Engineer: The target is a cupin domain protein from Oceanobacillus: MKLFRFDKEVGTHVSRYESDFWLSRILRTENANLQISCMHLDVDGVIGLHPATVDQLLLIMEGEGMVTGSEQKETKVSKGEGVFWEAGEWHETKSEKGMTAITIEGKGIDPGTFMKERN

The starting nanobody is: ELQLVESGGGLVQAGGSLTVSCAASGRTVSSFIMAWSRQAPGKERELVAGISQKGLTRYADTVKGRFTISRDNAKNTLYLQMNSLKPEDTAMYYCAALEDIGLASFDIKIYWGQGTQVTVSG

Analyst: All structures and mutation effects here come from computational prediction, not measurement.

Engineer: Numbering sequentially along each chain, the first step is D to P at binder position 100, in CDR3. The aspartate rests against target T53. True or false: the variant and the start bind about equally?

Analyst: False; predicted binding improves, and this becomes the reference. Proline keeps the T53 contact. Binder L98 now meets target W90, while binder L103 touches target V54 and forms a backbone hydrogen bond to T53. Proline's rigidity may hold the loop in a suitable shape.

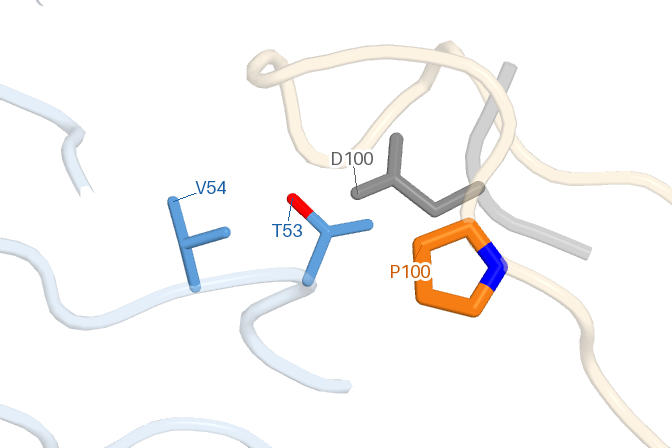
D to P at position 100, with the old side chain gray, the new one orange and target T53 and V54 blue. Only one of the repeated predictions is pictured each time, with dashes for its possible hydrogen bonds; a bond that most other predictions lack is treated as absent in the text.

Engineer: Next is S to T at CDR3 position 105, where serine hydrogen-bonds to target Q56 and E105. Is that a gain-of-binding mutation?

Analyst: Yes, a predicted gain, and it joins P100 in the reference. Threonine keeps the bonds to target E105, gives up Q56 and leans on H50, while binder P100 and L103 lose their links to target T53. Packing by the added methyl group may outweigh those losses.

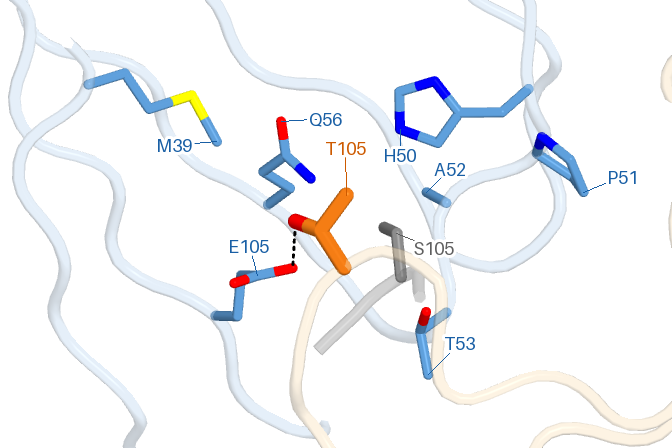
S to T at position 105, with target residues including H50, Q56 and E105.

Engineer: Take Q to Y at position 53, in CDR2. The glutamine only grazes target A87 and G88. Would this outperform the reference?

Analyst: No, they are predicted to tie, so glutamine stays. Tyrosine lies more fully against both residues, but contacts elsewhere come and go, and binder R58 loses its bond to the target W90 backbone. The changes may cancel.

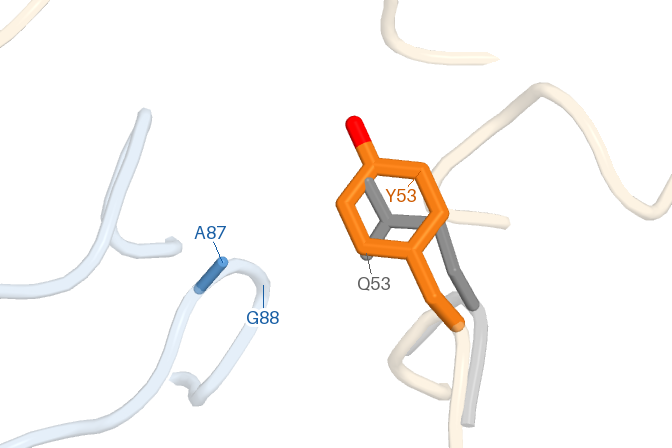
Q to Y at position 53, beside target A87 and G88.

Engineer: In CDR1, A35 sits against target W90. Is A to H at position 35 worth synthesizing for tighter binding?

Analyst: No, it is expected to bind far worse. Histidine still touches W90, but binder L98 loses that contact and binder L56 loses target E89. The ring probably crowds a spot sized for a methyl group.

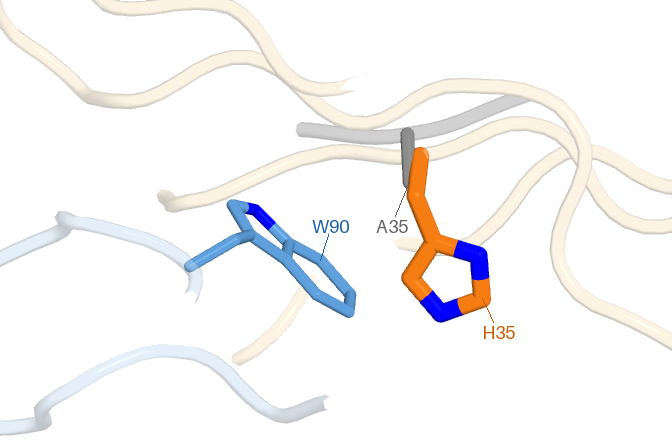
A to H at position 35, beside target W90.

Engineer: Now S to Y at CDR2 position 52, where serine lies against target G88. True or false: binding stays about equal?

Analyst: False; it is predicted to be much weaker. No reliable binding pose emerges, so the new contacts are unknown. A residue facing glycine can sit very near the target's backbone, which may leave no room for a ring.

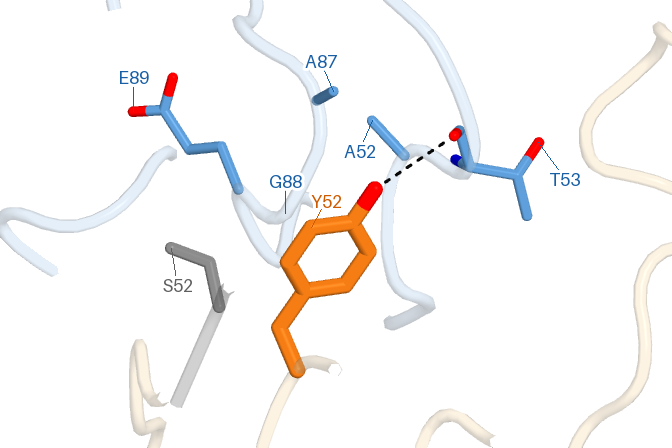
S to Y at position 52, with target residues including A87, G88 and E89.

Engineer: R58 in CDR2 contacts target L49, Q72 and W90, and hydrogen-bonds to T68 and the backbones of G69 and W90. Does R to F at position 58 count as a gain?

Analyst: No, it is a large predicted loss. Phenylalanine keeps the packing partners but cannot make the hydrogen bonds, which is the likely cost. Binder I33, L47 and K64 also lose contacts.

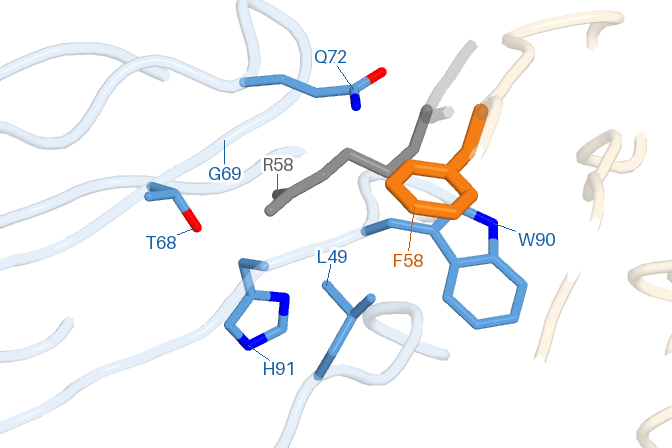
R to F at position 58, with target residues including T68, G69 and W90.

Engineer: Consider A to V at position 35, replacing the alanine against target W90. True or false: it would beat the reference?

Analyst: False; its predicted binding falls far short, with no dependable pose. Both nonpolar valine and polar histidine fare badly, which points to size as the problem.

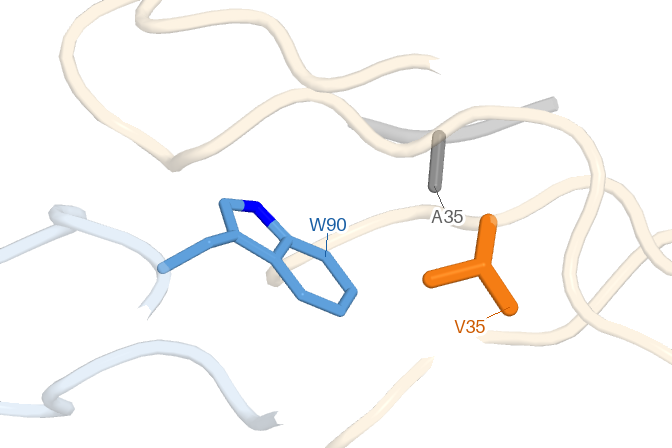
A to V at position 35, beside target W90.

Engineer: What about Q to N at position 53, where glutamine brushes target A87 and G88? Is it worth making for tighter binding?

Analyst: No, modelled binding is worse. Asparagine holds no consistent contact with the target. Since glutamine and tyrosine do equally well, reach may matter more here than chemistry.

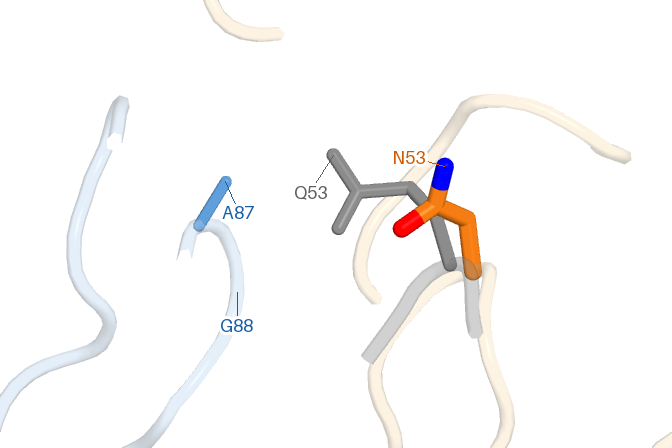
Q to N at position 53, with target A87 and G88.

Engineer: The next step is G to R at CDR3 position 102. The glycine skims target T53 and V54. Does the variant gain binding?

Analyst: No, it is predicted to lose binding. Arginine only grazes T53, and binder P100 regains its contact there. The contacts don't explain the drop, though the loop may need glycine's backbone freedom.

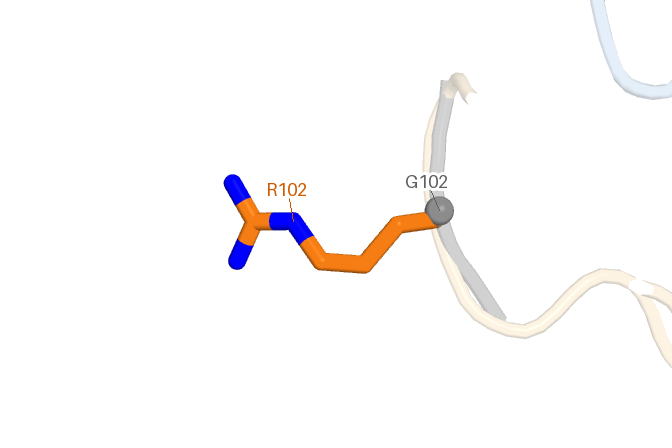
G to R at position 102, with no target residue close enough to draw.

Engineer: S to N at position 52 replaces the serine against target G88. Is it true that this binds about as well as the reference?

Analyst: No, computed binding is far worse. Asparagine still touches G88, so the contacts offer no explanation. Together with tyrosine, it suggests that even modest extra bulk fits poorly.

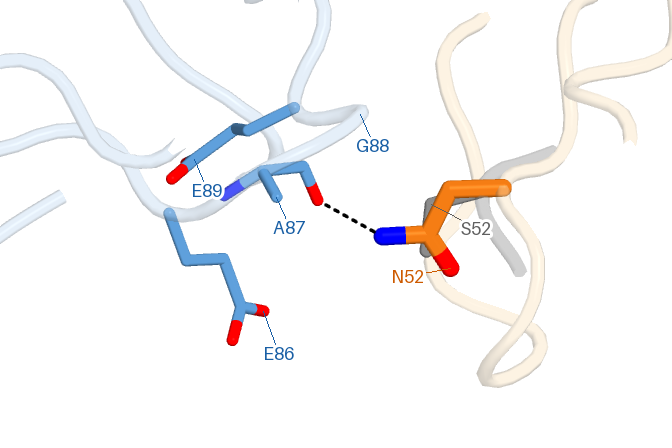
S to N at position 52, with target E86, A87, G88 and E89.

Engineer: In CDR2, T57 makes only glancing contact with target S70. Is T to A at position 57 a gain-of-binding mutation?

Analyst: No, the prediction is neutral, and threonine stays. Alanine meets S70 just as lightly, so this side chain probably contributes little.

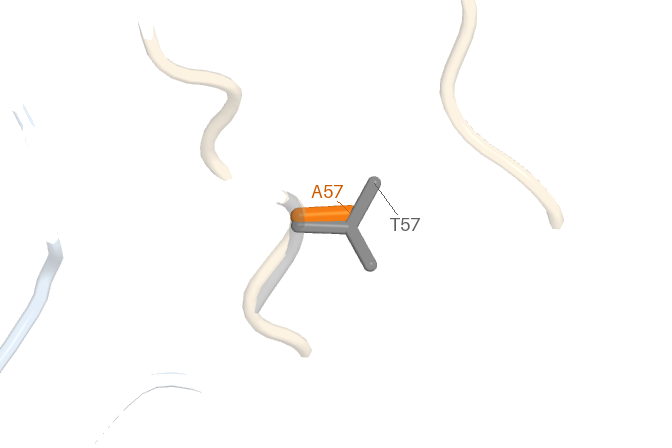
T to A at position 57, with no target residue near enough to show.

Engineer: Take R to Y at position 58, replacing the arginine bonded to target T68, G69 and W90. True or false: it would outperform the reference?

Analyst: False; it is expected to bind far more weakly. Like phenylalanine, tyrosine rests on target L49, Q72 and W90 without those hydrogen bonds. A hydroxyl apparently cannot replace arginine's spread of donors.

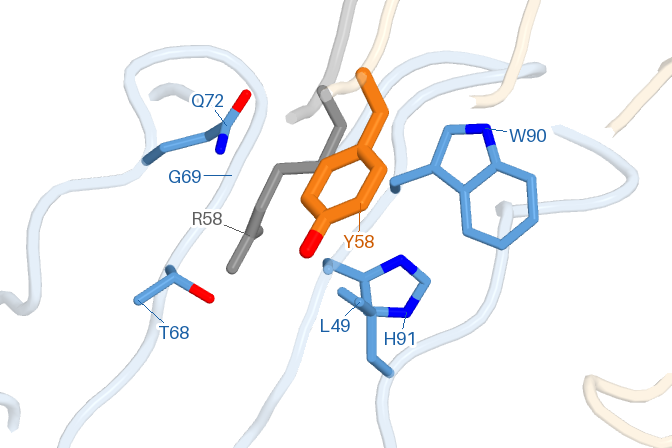
R to Y at position 58, with target residues including L49, Q72 and W90.

Engineer: L56 in CDR2 nestles against target S70, E86 and E89. Is L to Y at position 56 worth synthesizing?

Analyst: No, predicted binding drops sharply, and the pose is too uncertain to assign contacts. The longer, flat side chain may not fit where leucine does.

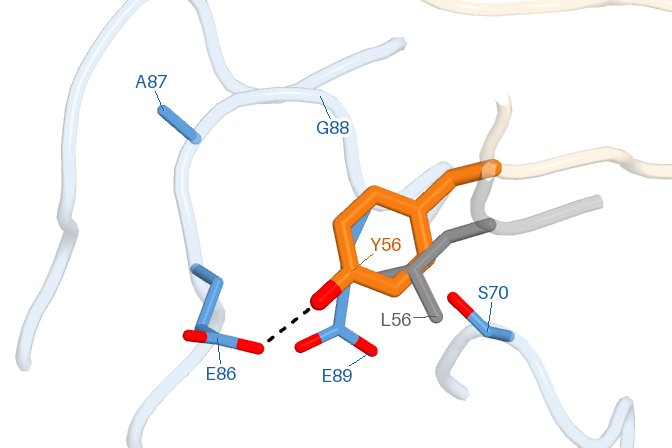
L to Y at position 56, with target residues including S70, E86 and E89.

Engineer: L to G at position 56 changes the same leucine against target S70, E86 and E89. True or false: it matches the reference?

Analyst: False; modelled binding is far worse, again without a trustworthy pose. Glycine offers no side chain to cover the glutamates' carbon stems. With larger and smaller residues both disfavored, leucine's size and shape seem important.

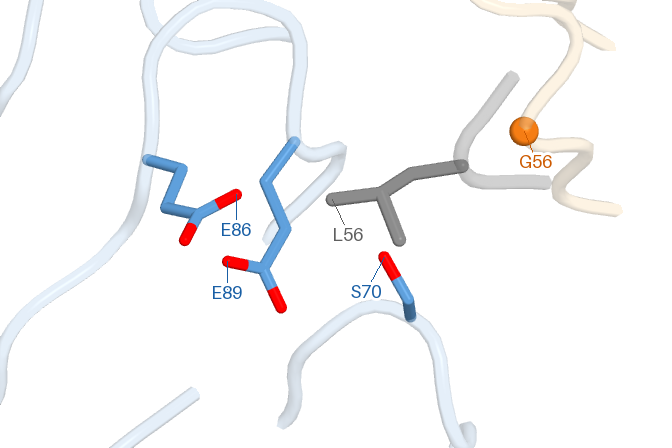
L to G at position 56, with target S70, E86 and E89.

Engineer: Now I to Y at CDR3 position 108, where isoleucine just reaches target P51 and T53. Should that count as a gain?

Analyst: Yes, predicted binding improves, and Y108 joins P100 and T105 in the reference. Tyrosine settles against target P51, although binder L98 loses target W90. Aromatic rings pack well on proline, which may explain the benefit.

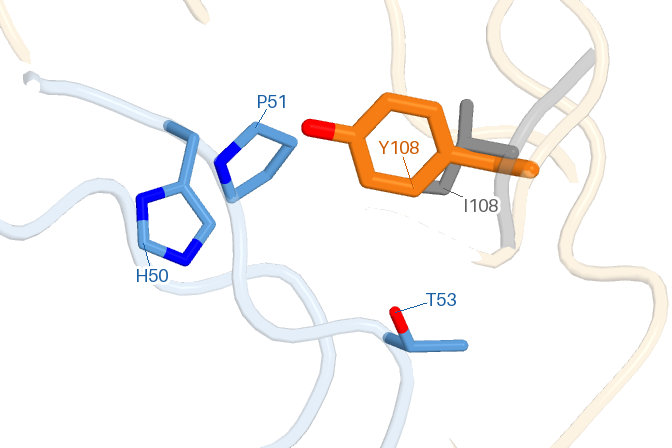
I to Y at position 108, with target H50, P51 and T53.

Engineer: G50 in CDR2 lightly touches target W90. Would G to I at position 50 outperform the new reference?

Analyst: No, it is predicted to bind far worse and cannot be placed reliably. As at binder position 35, a small residue probably leaves the room that the tryptophan needs.

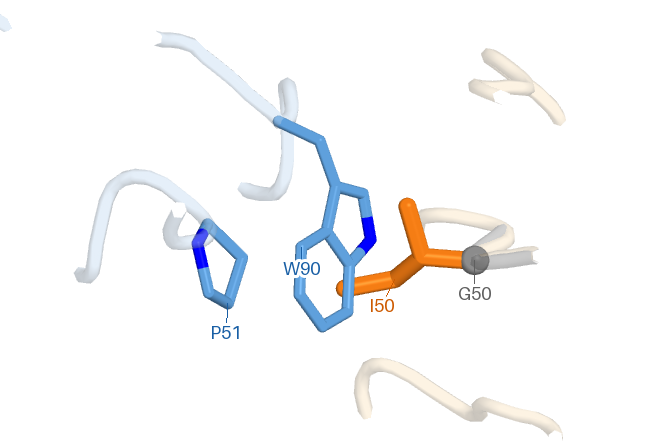
G to I at position 50, laid onto the earlier design's pose, with target P51 and W90.

Engineer: A104 in CDR3 contacts target Q35, and its backbone hydrogen-bonds to target T53. Is A to R at position 104 worth making for tighter binding?

Analyst: Probably not; predicted binding looks unchanged, so alanine stays. Arginine keeps both interactions, and binder P100, L103 and Y108 pick up contacts with T53 to no evident benefit. The position seems to tolerate length without rewarding it.

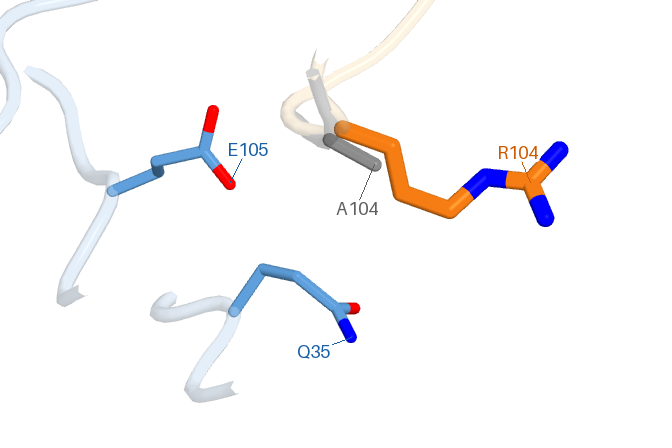
A to R at position 104, with target Q35 and E105.

Engineer: Which design ranks best overall?

Analyst: The one carrying P100, T105 and Y108, predicted to bind far better than the start and with a confidently modelled interface: ELQLVESGGGLVQAGGSLTVSCAASGRTVSSFIMAWSRQAPGKERELVAGISQKGLTRYADTVKGRFTISRDNAKNTLYLQMNSLKPEDTAMYYCAALEPIGLATFDYKIYWGQGTQVTVSG

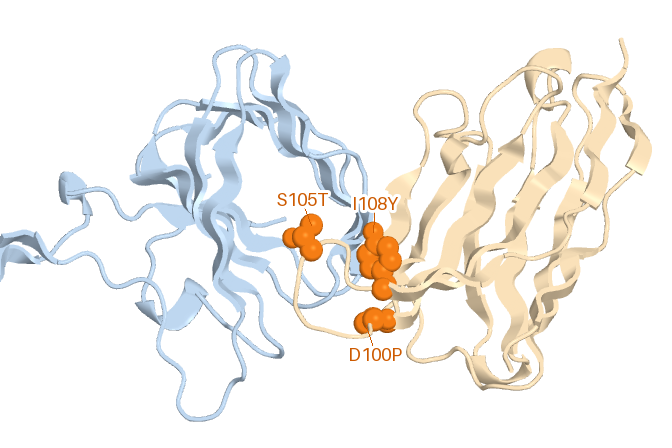
The whole final complex, with the target pale blue, the binder pale orange and side chains that differ from the start as orange spheres.

Engineer: What does this target want from a binder?

Analyst: The predictions favor surrounding target W90 with binder I33, A35, L47 and R58, with that arginine also hydrogen-bonding to target T68 and the G69 and W90 backbones. They favor leucine at binder position 56, against target S70, E86 and E89. In CDR3, they prefer proline at 100 and glycine at 102, probably for loop shape, threonine at 105 to meet target H50 and E105, and tyrosine at 108 against target P51.

They argue against enlarging binder A35, G50 or S52, trading R58 for an aromatic, greatly resizing L56 or shortening Q53. Binder positions 57 and 104 look more forgiving, though each is judged on a single mutation.